Side chain swaps in a minibinder for a YjbF family lipoprotein

An arginine, long and positively charged, sits in a loop of the YjbF family lipoprotein from Stenotrophomonas. Next to it is a phenylalanine, and nearby run strands bearing tyrosines and small residues. This surface is the target for a helical minibinder of 68 residues. All structures and outcomes here are a structural model's predictions, plausible but untested by experiment.

The target, possibly one domain of the protein, is: MLFAVALTALAGCTTGSRATADGIKLLFTRDPAPTEAQIAANRFPQAYVTADDISGVIVLGYVDDGQQVWYAGNHAILHSNAEGLFSGISKDGEAYESQIVGTSPFQNLNTITATTQVSRKYDWLPDYKMGVEVTGTLARVGRETVEIGGRSMELIRFKEQLHGGGMSGTNTYWVDPGTGFIWKSKQYLAPDYAIEVVQLKPYKPAGR

The starting binder is: NELSPSELFFQALEMGQKRRNGEEPPNLEDVLSRLSPEQQEFFLKAIEAAEDDDQEGQMKYFKKLLHA

Predicted structure:
């Protein structure tokens, strides 16, 4: 089953791209969410990303010093930690990165009950703005039922109001009550750019 | 034409899944012709890992491919 190149099923018309003969998928940045059959056919960790300019399945490529590197079929590369917090995206000469400065509440987000301040720094490469300081006000909203990959899950919703650096968006996180894992999130990586990520098959590293 | 890391990753995954289903992957020779001998070794091992549903192996050899 062709997971990230499902558009190769259209490839009776496939032309050579700068990438491969199957590059029609790499030229289109909008993929629909995968069916349950498509998710089952690819046994590797996978998530679904949505942003203004892209949507599609991303698959875990590798882990480097605790950073998970995810690949999308449109040349985008995303980074996350083991808790499912995505911190950046790079694509076609653009990059948006967020860094938490100091102690992060996201390591155990399920245990956070008080409003918490998050210090962040952003880098925006086409704008050449580096180290932009932003504060997030993180608050627990409550438990709710969320649909994840066709399953109903009870998760804890958190909101993070961003302030500073031109940022005014609200990030949202849906967190596993038992583990703190972030199953779904919407995060602003720049004032006018947000990504939504839904975990379809989370990565579970062998052995602790 | 040079293949991006994303393209190499999805090619290896696709090829491994095709072999698991009893199909010969198209364009394997074409992809291999664009790689150094060391990269070819790691690319083939990543395909084998994907064929065997070996998640850790696939990630291991793909990482080695990128750094070769």
């Amino acid at each position: 089953m062709l997971f990230a190149v499902a558009l190769t099923a259209l490839a009776g018309c496939t032309t050579g791209s700068r990438a491969t003969a199957d590059g029609i998928k790499l030229l289109f940045t909008r993929d629909p969410a995968p069916t349950e059959a498509q998710i089952a056919a690819n046994r590797f960790p996978q998530a679904y990303v949505t942003a203004d300019d892209i949507s599609g399945v991303i698959v875990l490529g590798y882990v480097d010093d605790g950073q998970q590197v995810w690949y999308a079929g449109n040349h985008a590369i995303l980074h996350s930690n083991a808790e499912g917090l995505f911190s950046g995206i790079s694509k076609d000469g653009e990059a948006y990165e967020s860094q938490i400065v100091g102690t992060s509440p996201f390591q155990n987000l399920n245990t956070i009950t008080a409003t918490t301040q998050v210090s962040r720094k952003y880098d925006w490469l086409p704008d050449y703005k580096m180290g932009v300081e932003v504060t997030g006000t993180l608050a627990r909203v409550g438990r709710e039922t969320v649909e994840i990959g066709g399953r109903s899950m009870e998760l804890i919703r958190f909101k993070e109001q961003l302030h500073g650096g031109g940022m005014s968006g609200t990030n949202t996180y849906w967190v596993d009550p038992g583990t703190g894992f972030i199953w779904k999130s919407k995060q602003y990586l720049a004032p006018d750019y947000a990504i939504e990520v839904v975990q379809l098959k989370p990565y579970k590293p062998a052995g602790r | 034409n040079e293949l991006s890391p994303s393209e190499l990753f999805f090619q290896a995954l696709e090829m491994g899944q095709k072999r698991r289903n009893g199909e010969e992957p198209p364009n394997l020779e074409d992809v291999l012709s664009r790689l150094s001998p060391e990269q070819q070794e790691f690319f083939l091992k990543a395909i084998e890992a994907a064929e065997d549903d070996d998640q850790e192996g696939q990630m291991k050899y793909f990482k080695k491919l990128l750094h070769a």

Each candidate makes one swap in the running best, initially the starting binder, and is compared with it.

What does D53E do in the loop before the binder's fourth helix? The model finds this candidate about as likely to bind, and the running best stays. Binder D53 rests against target R43 and forms a salt bridge with it. Glutamate, one carbon longer, does both as well. The binder settles a little differently and its R20 no longer crowds the like charge of R43, but either acid appears to serve.

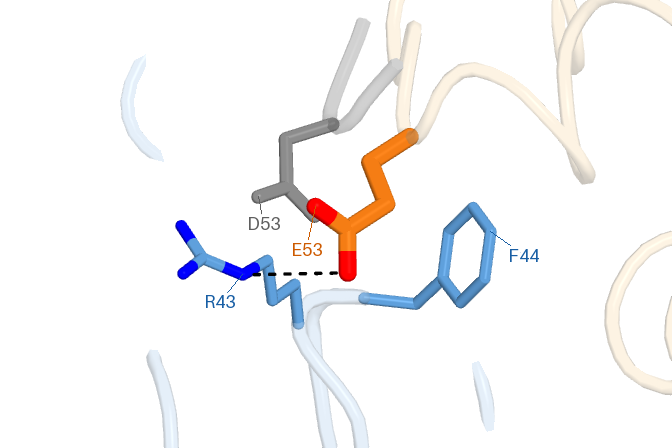
D53E near target R43 and F44, with the old side chain in gray, the new one in orange and target residues in blue. Throughout, dashed lines are the polar contacts of just the one model drawn; the text counts only contacts that most of the models share.

How does Q17E, in the first helix, fare? By the model, it is far more likely to bind, and it becomes the running best. Binder Q17 only grazes target M1 and L2. With the binder repositioned, E17 lies against target R43 and F44 and forms a salt bridge with R43. Glutamate is nearly glutamine's shape, so the new charge is the probable cause.

Other contacts move too. The backbone of binder A50 gains a hydrogen bond to R43, binder R20 comes against that arginine, and binder M59 reaches target V63. Binder D53 stops packing against R43, and binder E56 loses its hydrogen bond to target Y203.

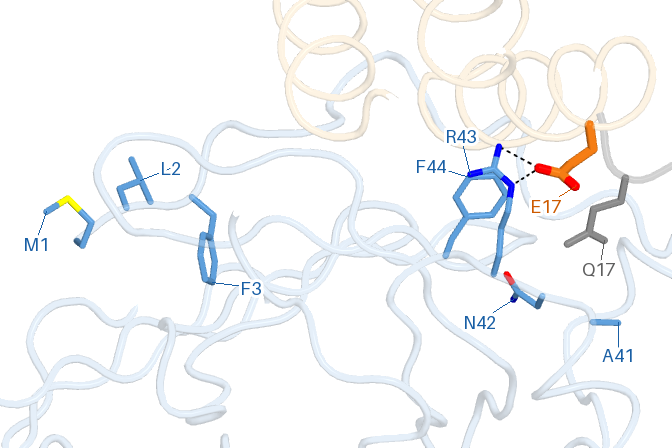
Q17E with target M1, L2, R43, F44 and their neighbors.

What follows from F62N, in the fourth helix? The candidate is far less likely to bind, by the model, and is dropped. Binder F62 covers target G61, Y62 and Y71. Asparagine instead makes hydrogen bonds to the G61 backbone and to Y71. The binder moves, its E17 and Q55 leave target F44 and Y203 respectively, and its A50 loses the bond to R43. Glycine leaves room for a broad ring, and polar bonds that must compete with water seem a poor substitute.

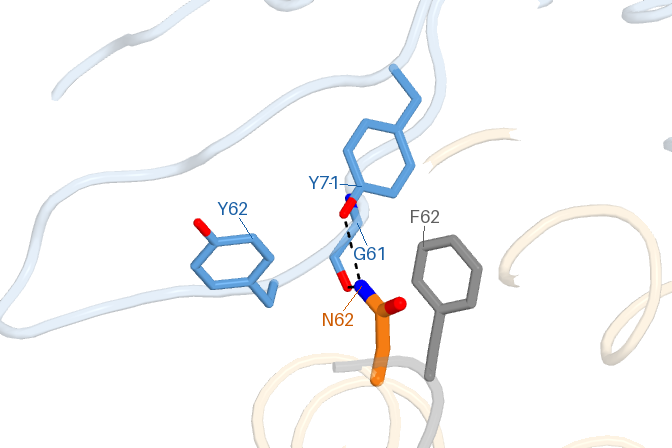
F62N beside target G61, Y62 and Y71.

Where does R20H, in the first helix, lead? The model rates it less likely to bind, so R20 stays. Binder R20 lies against target R43 despite their shared charge. Histidine, shorter and mostly neutral, keeps the contact without the repulsion, but binder E17 loses touch with target F44. Arginine may help position its neighbors in a way that outweighs the charge penalty.

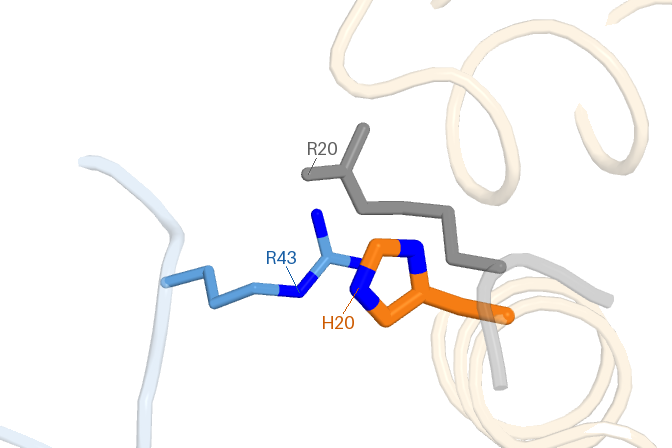
R20H next to target R43.

What about R34K, in the second helix? Binding is about as likely as before in the model, and the swap is not kept. Neither side chain has a lasting contact with the target, and the positive charge is conserved. Elsewhere, binder S4 gains a hydrogen bond to target H75 and binder E7 leans on the same histidine, with no evident benefit.

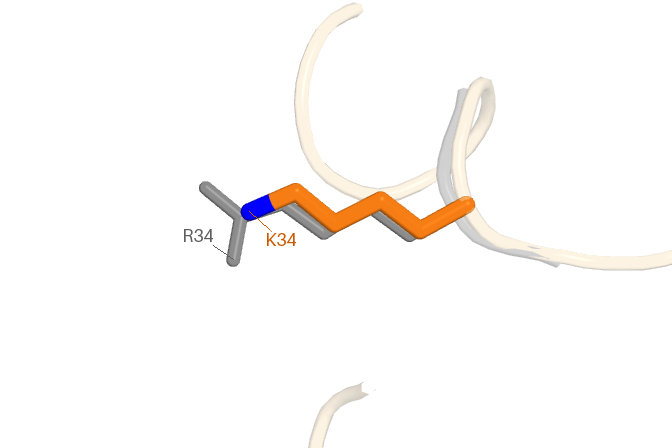
R34K, with no target residue close enough to draw.

What happens with F10M, in the first helix? It is less likely to bind, by the model, and is set aside. Binder F10 spreads across target V59, Y71, A72 and G73. Methionine gives up all of these and touches target F28 instead. It is hydrophobic too, but a thin, flexible chain presumably cannot cover this patch as a flat ring does.

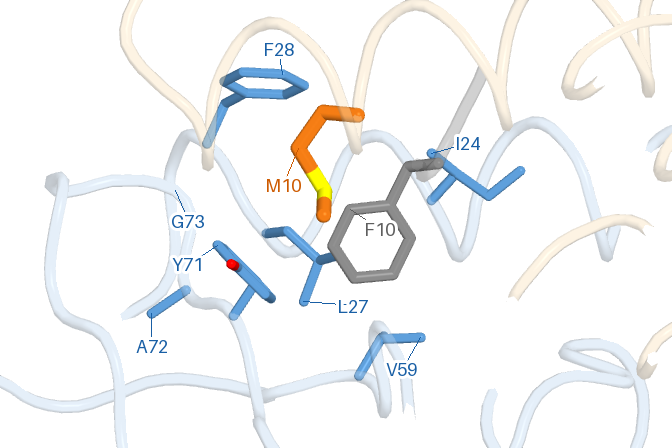
F10M among target F28, V59, Y71, A72 and G73.

How does F9I, one position earlier, compare? The model makes this candidate less likely to bind, so F9 remains. Binder F9 spans target V59, L60, G61 and Y71, whereas isoleucine reaches only Y71. The binder shifts, its F10 comes away from Y71 and G73, and its A50 loses the bond to R43. New contacts from binder E14 to target I24 and from binder L66 to Y71 do not compensate. The short, branched side chain seems unable to reach across the strand.

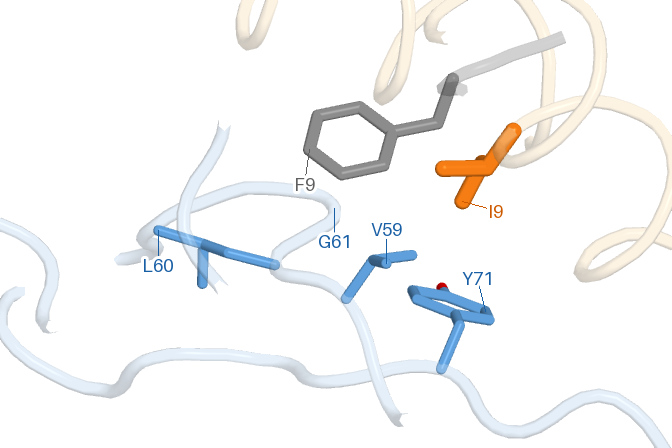
F9I against target V59, L60, G61 and Y71.

What is the effect of L44E, in the binder's third helix? The predicted likelihood of binding is essentially unchanged, and so is the running best. Neither leucine nor glutamate holds a contact with the target here, which probably explains why so large a chemical change matters so little. The binder's placement alters, and its S4 and E7 again meet target H75.

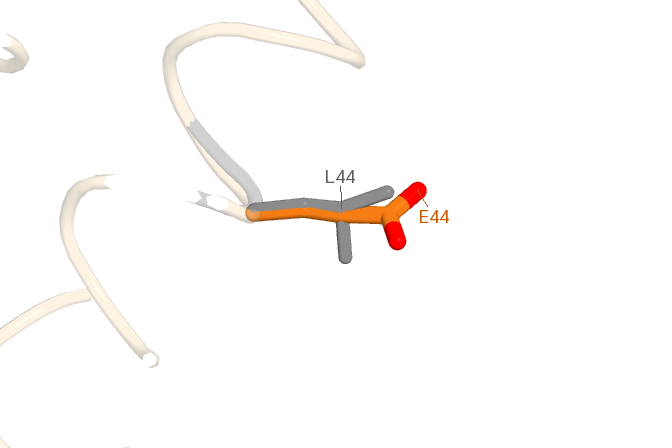
L44E, with the old binder laid onto the new pose and no target residue near enough to show.

What does the model make of F10L? It judges the candidate less likely to bind, and F10 is retained. Like methionine, leucine trades target V59, Y71, A72 and G73 for F28. Binder Q58 also parts from target F44. Two different nonaromatic side chains lose the same patch, suggesting that it needs the ring's shape as well as hydrophobicity.

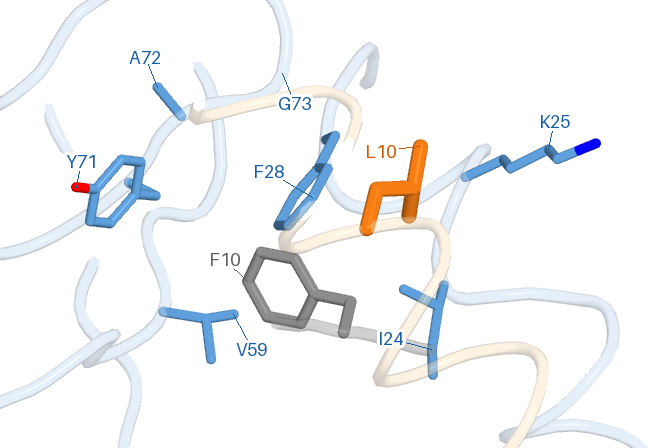
F10L with target F28, V59, Y71, A72 and G73.

How does M59W, in the fourth helix, turn out? By the model, it is far less likely to bind, and it is discarded. Binder M59 nestles against target L60, G61, Y62, V63 and Y203. With tryptophan the model cannot place the binder reliably, so there are no new contacts to read. A reasonable inference is that the rigid double ring is too bulky for this space.

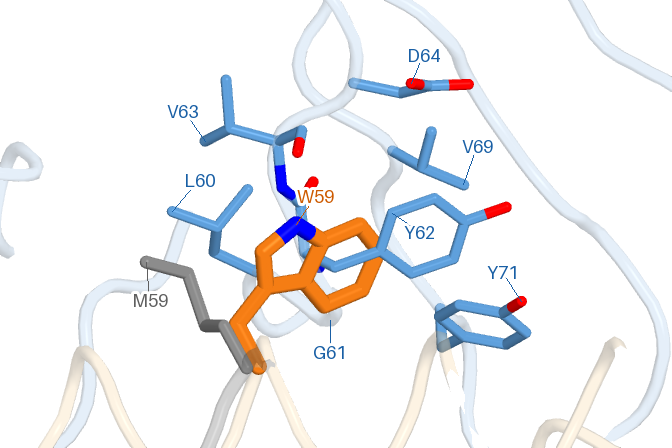
M59W laid onto the earlier design's pose, near target L60, G61, Y62, V63 and Y71.

What comes of F9P? This candidate is far less likely to bind, the model says, and is not carried forward. The ring of binder F9 that covers target V59, L60, G61 and Y71 is gone, and no trustworthy arrangement of the complex emerges. Proline, like isoleucine, lacks that reach. It also has no backbone amide hydrogen and may distort the first helix.

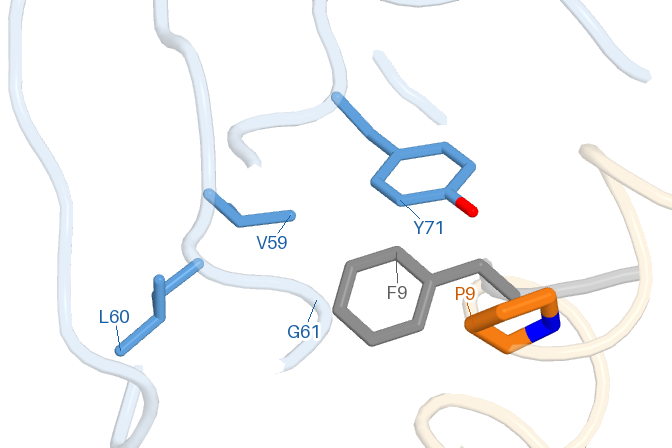
F9P near target V59, L60, G61 and Y71.

And R20K? The model finds it far less likely to bind, leaving R20 in place. Lysine keeps a positive charge near target R43 but loses arginine's packing against it. The binder moves and its F62 leaves target G61, although its E56 regains the bond to target Y203. Flat guanidinium groups can stack despite their charge. That may be what neither histidine nor lysine reproduces, with lysine also paying for the repulsion.

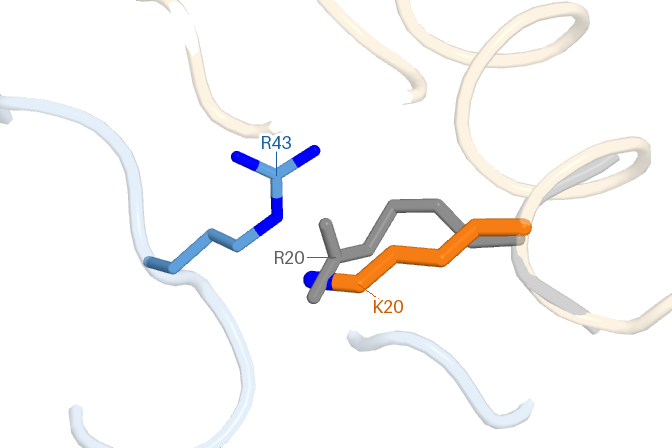
R20K by target R43, with the old binder laid onto the new pose.

What does A50V do in the third helix? It is more likely to bind, by the model, and joins E17 in the running best. Binder A50 offers only its backbone hydrogen bond to target R43. Valine keeps this and adds nonpolar contact with the ring of target F44, the likeliest source of the gain.

Binder L66 also reaches target Y71, while binder Q55, Q58 and M59 lose contact with target P45, F44 and G61 respectively. The contacts with target H75 return, but they have appeared before without helping.

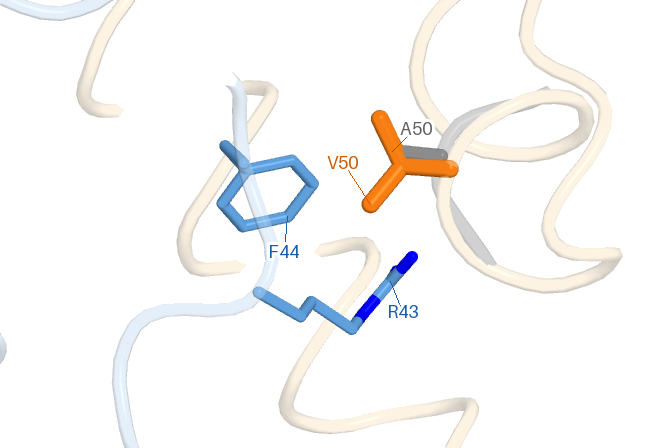
A50V beside target R43 and F44.

How does Q58F, in the fourth helix, perform? The model considers it far less likely to bind, so Q58 stays. Binder Q58 only skims target R43, F44 and G61. Phenylalanine does pack against F44, but the binder is displaced and its E17 loses both packing and salt bridge with R43. Binder S4 loses its bond to target H75 too. Binder D53, Q55 and E56 recover earlier contacts with target R43, P45 and Y203, yet the added bulk seems to cost a more valuable interaction.

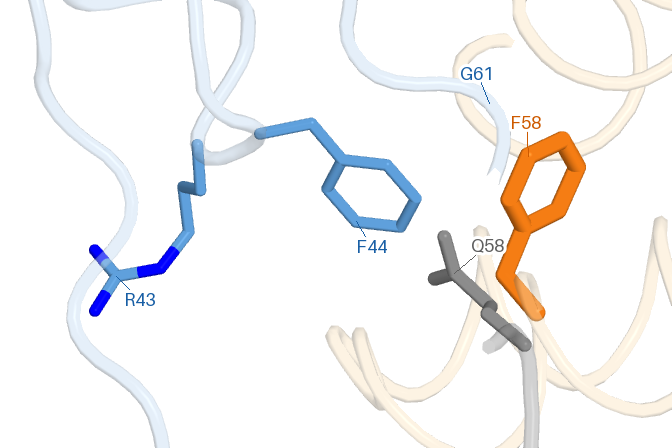
Q58F among target R43, F44 and G61.

What does M59L bring? By the model, the candidate is neither clearly more nor less likely to bind, and methionine is kept. Leucine touches the same target residues, L60, Y62 and Y203. Binder Q58 regains target F44 while binder H67 comes off target D64. Taken with the tryptophan result, this suggests a site suited to a medium hydrophobic side chain.

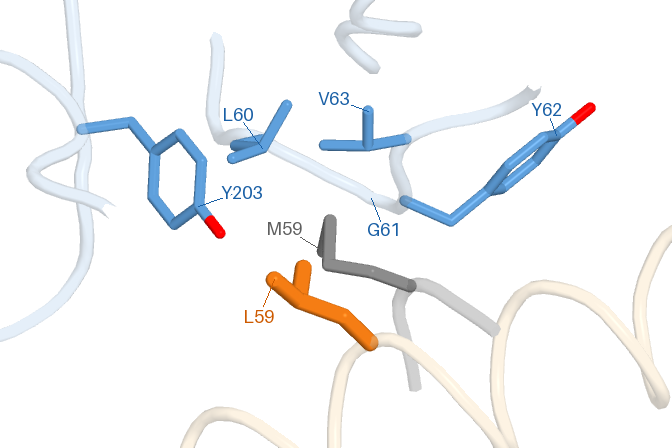
M59L with target L60, G61, Y62, V63 and Y203.

The best design overall carries Q17E and A50V. The model places it confidently and finds it far more likely to bind than the starting binder.

Its sequence is: NELSPSELFFQALEMGEKRRNGEEPPNLEDVLSRLSPEQQEFFLKAIEAVEDDDQEGQMKYFKKLLHA

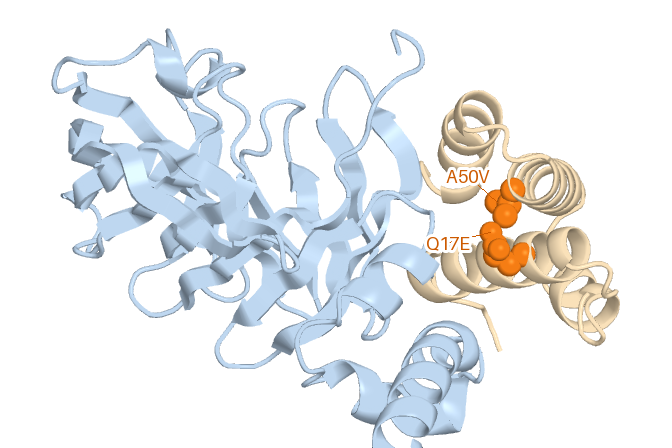
The final complex, with the target in pale blue, the binder in pale orange and the side chains that differ from the start as orange spheres.

At the target's R43 and F44 loop, the predictions favor glutamate at binder position 17, either acid at 53, arginine at 20 and valine at 50. Over the target surface formed by V59 to G61 and Y71 to G73, they favor phenylalanines at binder positions 9 and 10. Phenylalanine is also preferred to asparagine at 62, although it is not among the final design's steady contacts. Binder position 59 suits methionine or leucine against target L60, Y62 and Y203.

The predictions argue against replacing those rings with smaller or nonaromatic side chains, putting histidine or lysine at 20, and adding bulky aromatics at 58 or 59. Swaps away from the interface, at binder positions 34 and 44, offer no predicted gain.